Interviewer: A phenylalanine juts from a helix of our target, a methyl-accepting chemotaxis protein from Clostridium sp., and meets both helices of a 69-residue minibinder.

The target sequence is: METMYDKTSKGSEAVNHVSQIVMDMNSAVSEIGLIKNTINDISEQTNLLALNAAIESSRAGEAGRGFVVVSDAMKKVLNEMNRFNISSDS

The binder starts as: PSEAVRLLAELRRLTDRATRVLDDYAAGDSDPESAVRALRVLIGSAEQRMATLDDLRVVHARLRAVAGS

Predicted complex (target, then binder):
């Protein structure tokens, strides 16, 4: 048999548990947002690197083939970053 | 600080170093073979960090699905 005090105490503990779960979820959502913003910044820098490597490939003559390989590898990393951001939005 | 935050900091450092390698080459301070070799190492490291981040993302998504059940 539960008294009014016991039911109030159990209700308060249940609310505290739910509140903690909600706070943990909000913290996780905030961390995902920070990760996404950081990936966007790195992606922009990587895109500029790929462009600069492509420019150097056209200027470098025979050495330019090495810079083409590097530019392609950078674009692969850029695609992985973009896929990460799209998946994180879900 | 989570492992994801640490991996992102490493990605930023790798990208910064790659920028400096290209800048040094463009300024005439290094030969193209050395620049390409350094860039390939840095980009390979960045690929590894992205793969690890994706693994962490997959694990995190699975944990959230279980917790949401």
């Amino acid at each position: 048999m539960e008294t009014m005090y016991d039911k109030t105490s159990k209700g308060s503990e249940a609310v505290n548990h739910v509140s903690q779960i909600v706070m943990d979820m909000n913290s996780a959502v905030s961390e995902i947002g920070l990760i996404k913003n950081t990936i966007n910044d790195i992606s922009e820098q990587t895109n500029l690197l790929a462009l600069n490597a492509a420019i150097e490939s056209s200027r470098a003559g025979e050495a330019g083939r090495g810079f083409v390989v590097v530019s392609d590898a950078m674009k692969k990393v850029l695609n992985e970053m973009n896929r990460f951001n799209i998946s994180s939005d879900s | 600080p989570s492992e994801a935050v640490r991996l992102l900091a490493e990605l930023r450092r790798l990208t910064d170093r790659a920028t400096r390698v290209l800048d040094d080459y463009a300024a005439g301070d290094s030969d193209p073979e050395s620049a390409v070799r350094a860039l390939r190492v840095l980009i390979g490291s960045a690929e590894q960090r992205m793969a690890t981040l994706d693994d962490l993302r997959v694990v995190h998504a699975r944990l959230r699905a279980v917790a949401g059940s």

How do they fit together?

Designer: That residue is the target's Phe67. The binder's first helix follows the target from Ile35 to Glu56, and its second runs back from Ala63 past Phe84. Every structure and binding outcome here comes from computation, not experiment.

Interviewer: Do the binder swaps Leu11Val, Val36Ile, Glu47Asp and Met50Ala leave it holding the target better or worse?

Designer: Worse, by prediction, and the variant has no reliable placement. Met50 originally lies against the target's Ile39, Glu80, Met81 and Phe84. Alanine may leave a gap there, but no swap can be blamed individually.

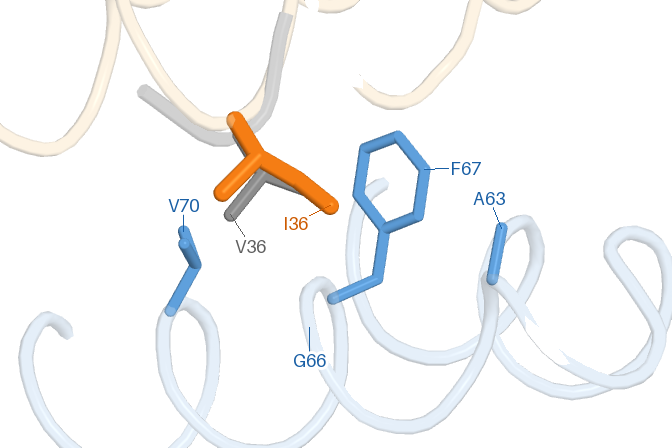
Val36Ile, laid onto the earlier pose, with the old side chain gray, the new one orange, and target residues including Gly66 and Phe67 blue. The close-ups each come from a single predicted structure, whose polar contacts are dashed; a bond that most other predictions lack is treated as absent in the text.

Interviewer: Are Ala26Arg and Glu47Asp a help, a hindrance, or neither?

Designer: A predicted help, and both carry forward. On the first helix, Ala26 only grazes the target's Glu56, whereas arginine forms a salt bridge with it and a hydrogen bond to Asn52, despite the target's Arg59 nearby. On the second, Asp47 keeps contact with target Val77, pairs with Lys76 and escapes the like charge of Glu80. Better charge matching plausibly explains the shared gain.

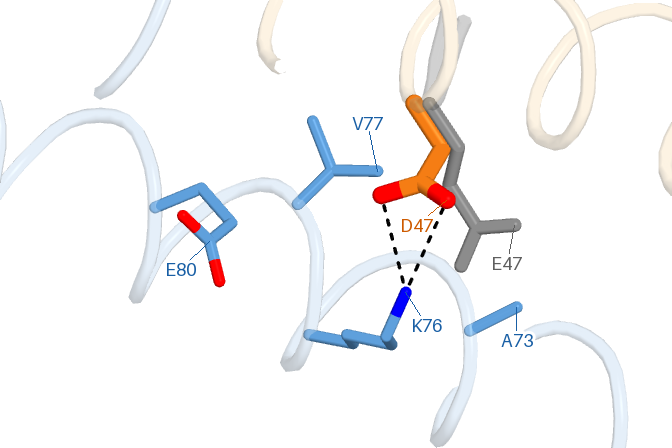
Glu47Asp with target Lys76, Val77 and Glu80.

Interviewer: Against the best design so far, is the Arg26Ala, Leu39Ala, Met50His and Arg57Lys variant tighter or looser?

Designer: Far looser, as modelled. The replaced residues touch a long stretch of the target, including Glu56, Val70, Met81 and Phe84. Without a trustworthy new structure, I cannot tell which change matters.

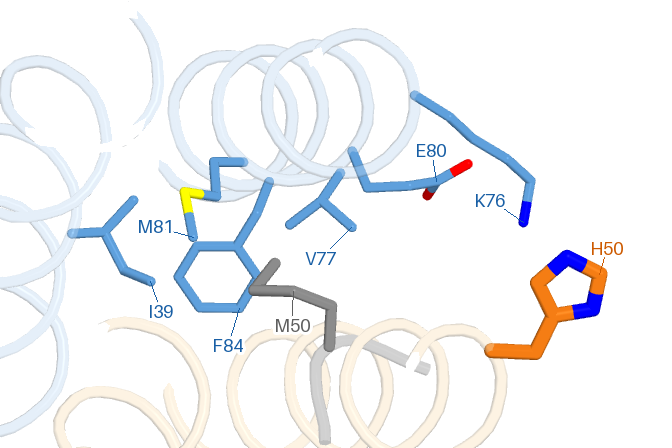
Met50His, laid onto the earlier pose, with target Ile39, Glu80, Met81 and Phe84.

Interviewer: Is binding better or worse with Leu39Asn and Asp47Val?

Designer: Far worse in the prediction, with no settled pose. Asparagine puts a polar amide where leucine meets the target's Val70, and valine cannot keep the salt bridge to its Lys76. Either mismatch could be costly.

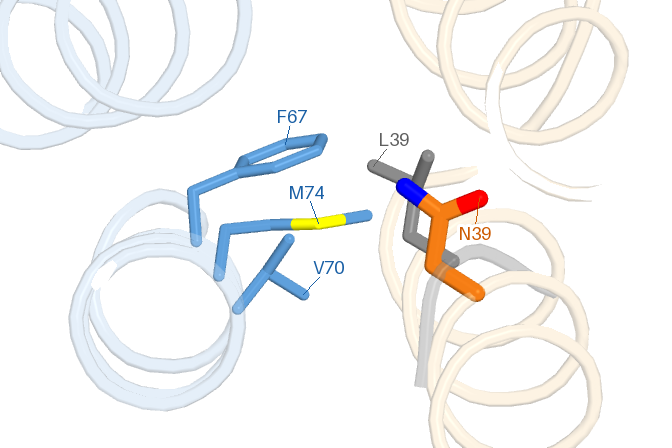
Leu39Asn with target Phe67, Val70 and Met74.

Interviewer: What is your verdict on Pro32Ala with Ile43Ala?

Designer: A large predicted hindrance. On the second helix, Pro32 rests against the target's Ala63, and Ile43 against its Ala73 and Met74. The alanines probably bury less surface, though the new arrangement is uncertain.

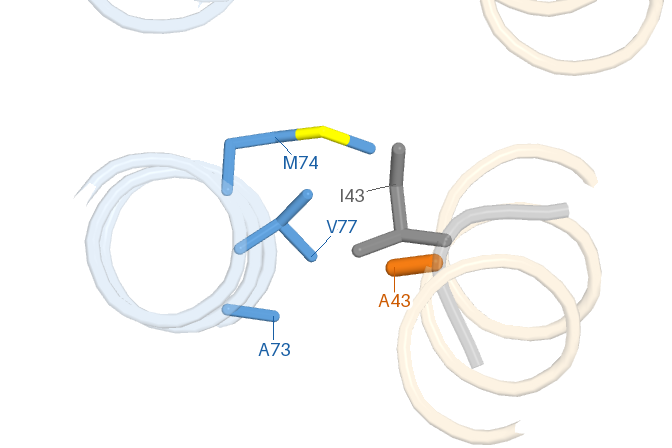
Ile43Ala with target Ala73, Met74 and Val77.

Interviewer: Is the Leu8Glu variant tighter or looser?

Designer: Far looser, by computation, and it finds no dependable position. Leu8, on the first helix, nestles among the target's Ile35, Thr38 and Ile39. I infer that this mostly nonpolar patch cannot repay the cost of stripping water from a carboxylate.

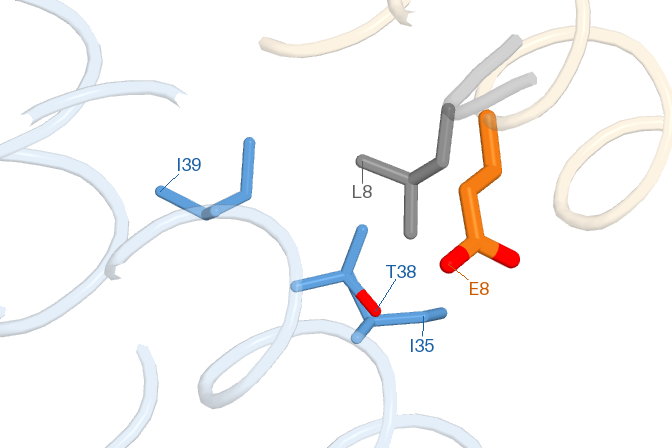
Leu8Glu, laid onto the earlier pose, with target Ile35, Thr38 and Ile39.

Interviewer: With Val36Asp and Arg57Lys, does the binder fare better or worse?

Designer: Far worse is the expectation. Val36 lies against the target's Gly66 and Phe67, an unpromising place for a charge, while Arg57 reaches its Phe84, Ser87 and Ser88. Aspartate looks the harsher swap, but the effects are inseparable and the pose is unresolved.

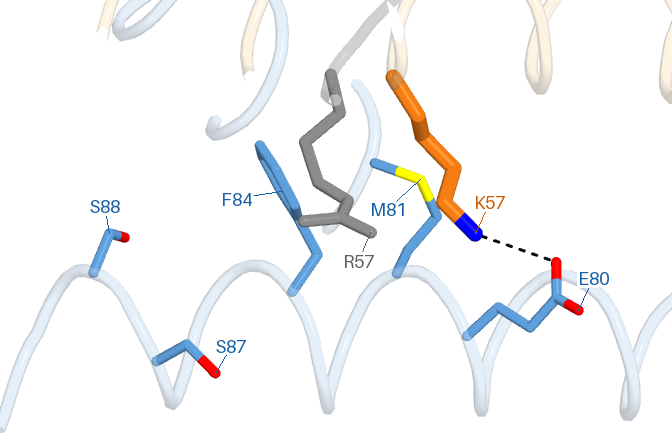
Arg57Lys with target Phe84, Ser87 and Ser88.

Interviewer: Do Arg26Ala, Val36Ile, Asp47Glu and Ser69Gln help or hinder?

Designer: They hinder predicted binding. Ala26 gives up the bonds to the target's Asn52 and Glu56. Glu47 still pairs with target Lys76 but approaches Glu80 again, and binder Leu53 loses target Ile39. Ile36 keeps valine's contacts and Gln69 makes no lasting ones, so the two reversions are the likelier cause.

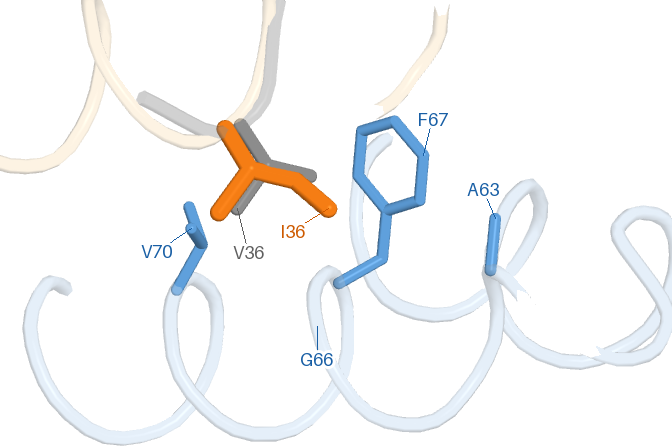
Val36Ile with target Gly66, Phe67 and Val70.

Interviewer: Does Arg40Val give a tighter or a looser binder?

Designer: Looser, as predicted. Arg40 on the second helix leans on the target's Val69. Arginine's long chain offers nonpolar contact as well as charge, and valine may lack the reach, although no firm pose confirms that.

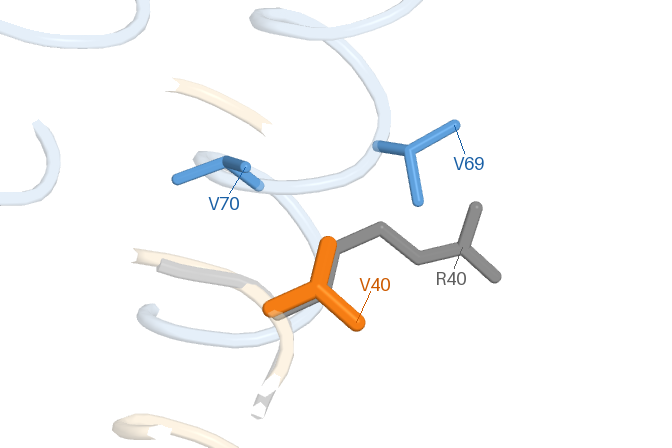
Arg40Val with target Val69 and Val70.

Interviewer: Is Pro32Asp better or worse?

Designer: Neither; computed binding looks about equal, so proline stays. Aspartate keeps the contact with the target's Ala63, while binder Val5 loses target Glu31. Both proline and aspartate suit the beginning of a helix, which may explain the tolerance.

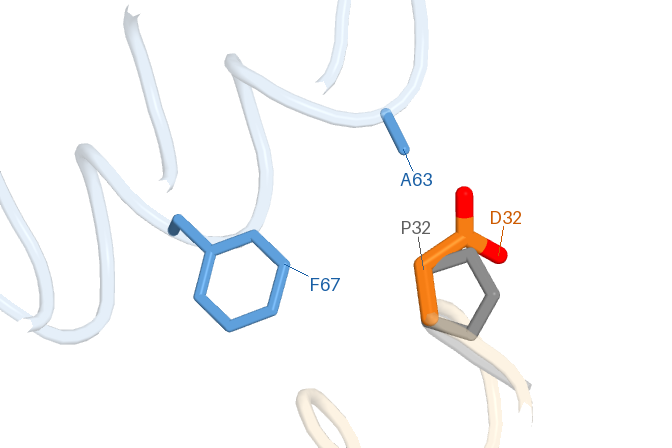
Pro32Asp with target Ala63 and Phe67.

Interviewer: Would you call Ala38Val a help or a hindrance?

Designer: Neither, really, in the prediction. At this second-helix position, neither side chain steadily touches the target, so the added bulk apparently buys nothing. Alanine stays.

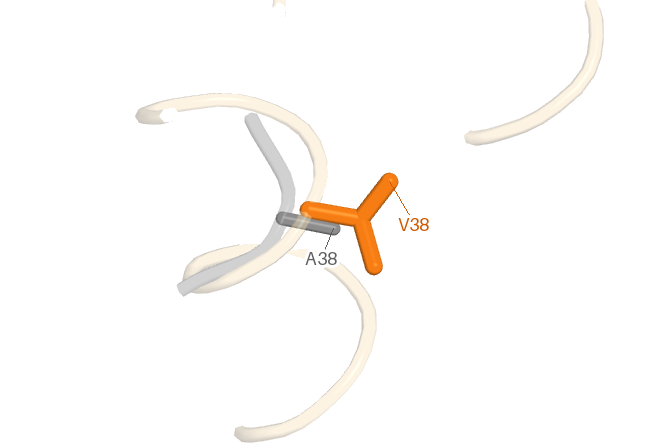
Ala38Val, with no target residue close enough to be drawn.

Interviewer: Is the Arg26Ala, Asp47Glu, Asp54Ala and Ser69Gln variant tighter or looser than the best design so far?

Designer: Looser, by prediction, and its placement is doubtful. Asp54 only brushes the target's Phe84, and Ser69, at the binder's tail, has no regular partner. Arg26 and Asp47 hold salt bridges to the target's Glu56 and Lys76, so undoing that pair is again my main suspect.

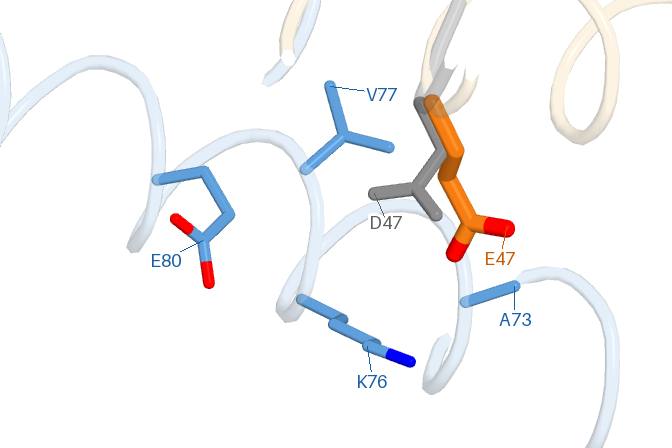
Asp47Glu with target Lys76, Val77 and Glu80.

Interviewer: Do Ile43Thr, Arg49Gln, Met50Arg and His60Tyr leave the binder gripping better or worse?

Designer: Better, as modelled, and this becomes the best design so far. Where His60 has no steady partner, tyrosine spreads across the target's Ile32, Ile35 and Phe84 and hydrogen-bonds to the Ser88 backbone. Gln49 gains target Val77, and Thr43 retains target Ala73 and Met74. Against that, Arg50 loses methionine's contacts and binder Asp47 loses its salt bridge. An aromatic ring on a nonpolar patch is an attractive explanation, but the credit belongs to the set.

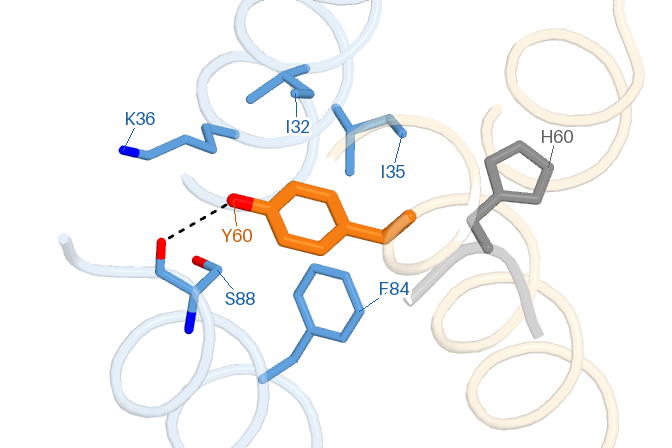
His60Tyr, with the old binder laid onto the new pose, beside target Ile32, Ile35, Phe84 and Ser88.

Interviewer: What is your verdict on Ala4Gly, Leu11Arg, Thr19Ile and Ser69Pro?

Designer: A large hindrance to computed binding, with no credible pose. Ala4 sits against the target's Ile35, Leu11 skims its Ile39 and Ile42, Thr19 hydrogen-bonds to its Gln45, and Ser69 just reaches its Met25. Glycine tends to destabilize a helix, arginine brings charge to a nonpolar spot, and isoleucine lacks threonine's hydroxyl. Any of these could contribute.

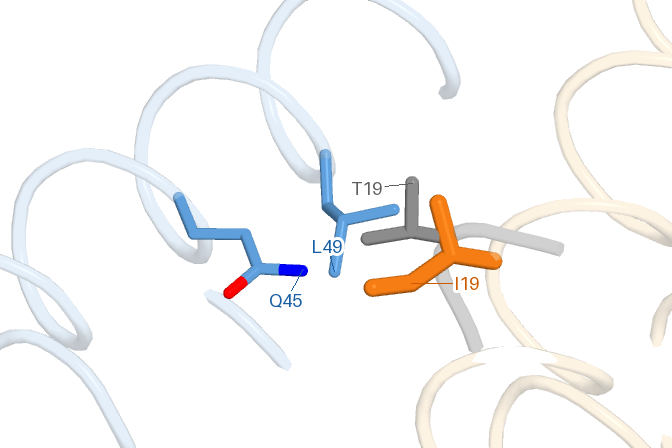
Thr19Ile, laid onto the earlier pose, with target Gln45 and Leu49.

Interviewer: Does Leu39Ala on its own give a tighter or a looser binder?

Designer: Far tighter in the prediction, and the swap carries forward. Leucine lies on the target's Phe67 and Val70, whereas alanine meets its Gly66 and Phe67. Elsewhere, binder Leu11 gains target Ile42 and Met81, and binder Leu22 regains Phe67, although binder Val36 leaves Gly66 and Phe67 and binder Thr43 leaves target Met74. I infer that the smaller side chain lets both helices settle into a better fit. The earlier variant containing this swap has a different background and three other changes, which presumably mask any benefit.

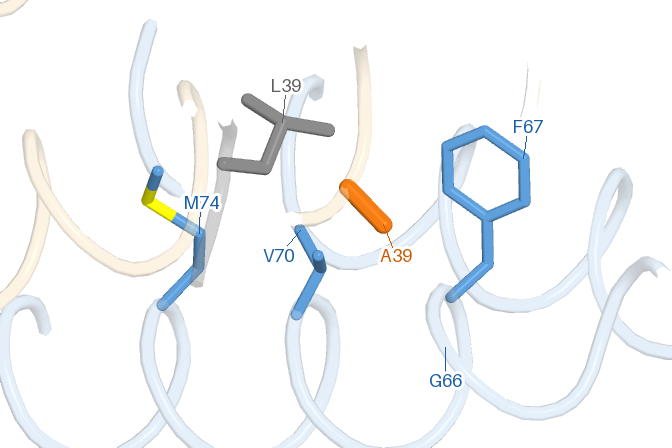
Leu39Ala with target Gly66, Phe67 and Val70.

Interviewer: Is the variant with Arg26Ala and Pro32Asp better or worse?

Designer: Far worse, by computation, and its position is unclear. Alanine cannot reproduce arginine's bonds to the target's Asn52 and Glu56. Pro32 still rests on target Ala63 beforehand, and Pro32Asp alone is about neutral in an earlier background, so suspicion falls mainly on losing Arg26.

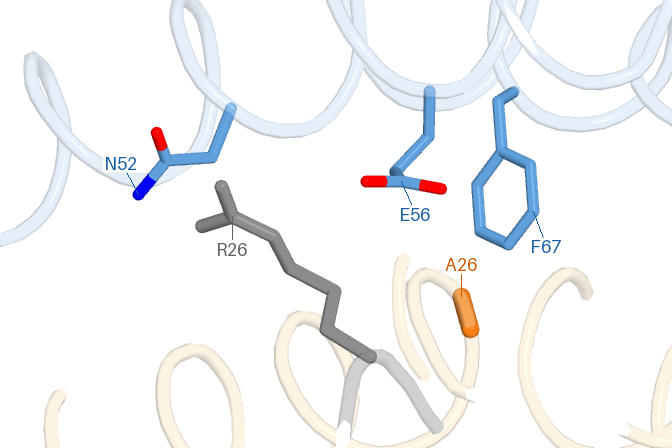
Arg26Ala, laid onto the earlier pose, with target Asn52, Glu56 and Phe67.

Interviewer: Are Ser2Met, Thr15Glu, Tyr60Leu and Leu63Phe a help, a hindrance, or neither?

Designer: A large hindrance, as modelled. Ser2 hydrogen-bonds to the target's Glu31, and Thr15 lies against its Ile42 and Gln45. Tyr60 covers its Ile32, Ile35, Lys36 and Phe84, with Leu63 alongside on its Ala28, Glu31 and Ile32. The swaps remove a hydroxyl at position 2, add a charge at 15 and reshape two neighbouring nonpolar contacts. With no reliable structure, I cannot divide the blame.

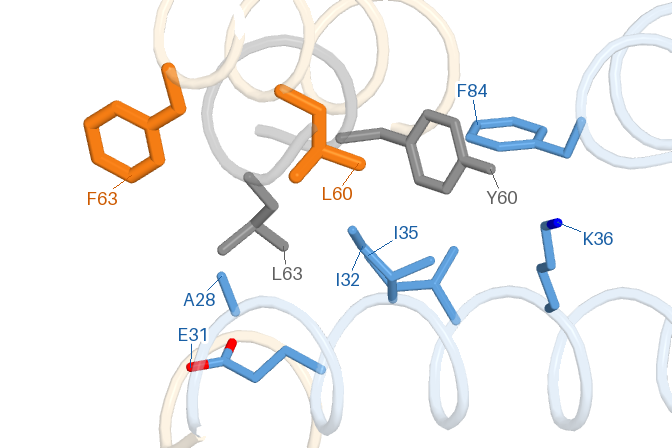
Tyr60Leu and Leu63Phe, laid onto the earlier pose, with target Ala28, Ile32, Ile35 and Phe84.

Interviewer: Is the Leu22Val, Pro32Thr, Ala39Lys and Arg50His variant tighter or looser?

Designer: Far looser is the prediction, without a convincing pose. In the best design so far, Leu22 and Ala39 both touch the target's Phe67, Pro32 meets its Ala63, and Arg50 now forms a salt bridge with its Glu80. Valine shortens one contact with the ring, lysine may crowd the other with a charge, and histidine is unlikely to keep the bridge. None is isolated here.

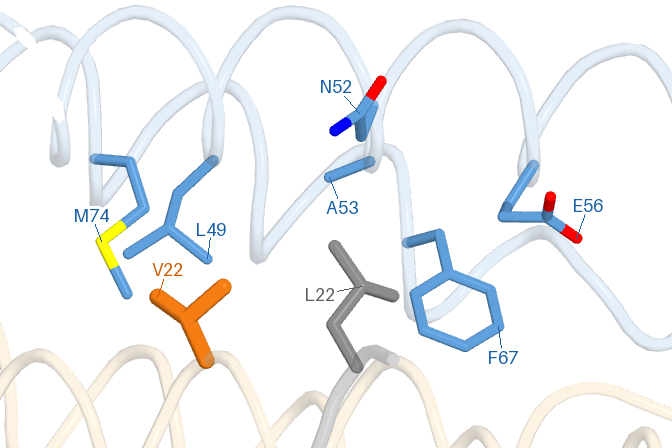
Leu22Val, laid onto the earlier pose, with target Leu49, Asn52 and Phe67.

Interviewer: Which design comes out best overall?

Designer: The one carrying Ala26Arg, Leu39Ala, Ile43Thr, Glu47Asp, Arg49Gln, Met50Arg and His60Tyr. It is predicted to bind far better than the starting design, with a confidently modelled interface.

Its sequence is: PSEAVRLLAELRRLTDRATRVLDDYRAGDSDPESAVRAARVLTGSADQQRATLDDLRVVYARLRAVAGS

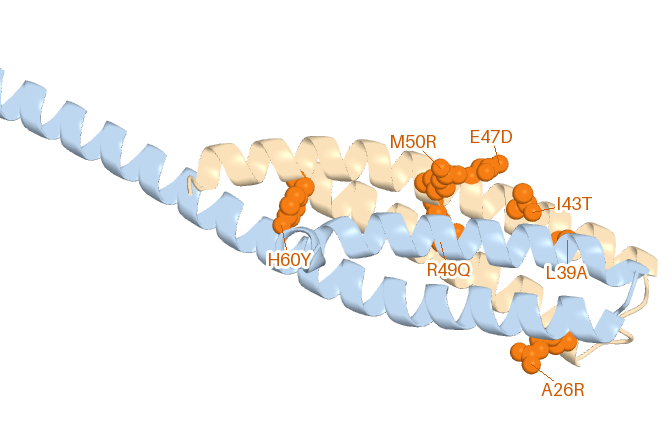
The whole final complex, with the target pale blue, the binder pale orange, and side chains that differ from the start as orange spheres.

Interviewer: So what does this target want from a binder?

Designer: The predictions favor a long nonpolar seam. On the binder's first helix, that means leucine at 8 against the target's Ile35 and Ile39, at 11 against its Ile42 and Met81, and at 22 against its Leu49 and Phe67. On the second, size needs matching to the site: a small alanine at 39 beside target Phe67, and a broad tyrosine at 60 over target Ile32, Ile35 and Phe84, though the evidence for tyrosine comes only from combined swaps. Binder leucines 53, 56 and 63 extend that surface.

They also favor matched polar partners along the seam. Binder Arg26 pairs with target Glu56 and Asn52, binder Arg12 with target Asp41, and binder Arg50 with target Glu80, while binder Asp16 and Thr19 hydrogen-bond to target Gln45.

The clearest things to avoid, on single-swap predictions, are glutamate at binder position 8, valine at 40 and leucine's bulk at 39. The combined variants also caution against losing Arg26, or placing polar or charged side chains at 36 and 39, next to the target's Phe67.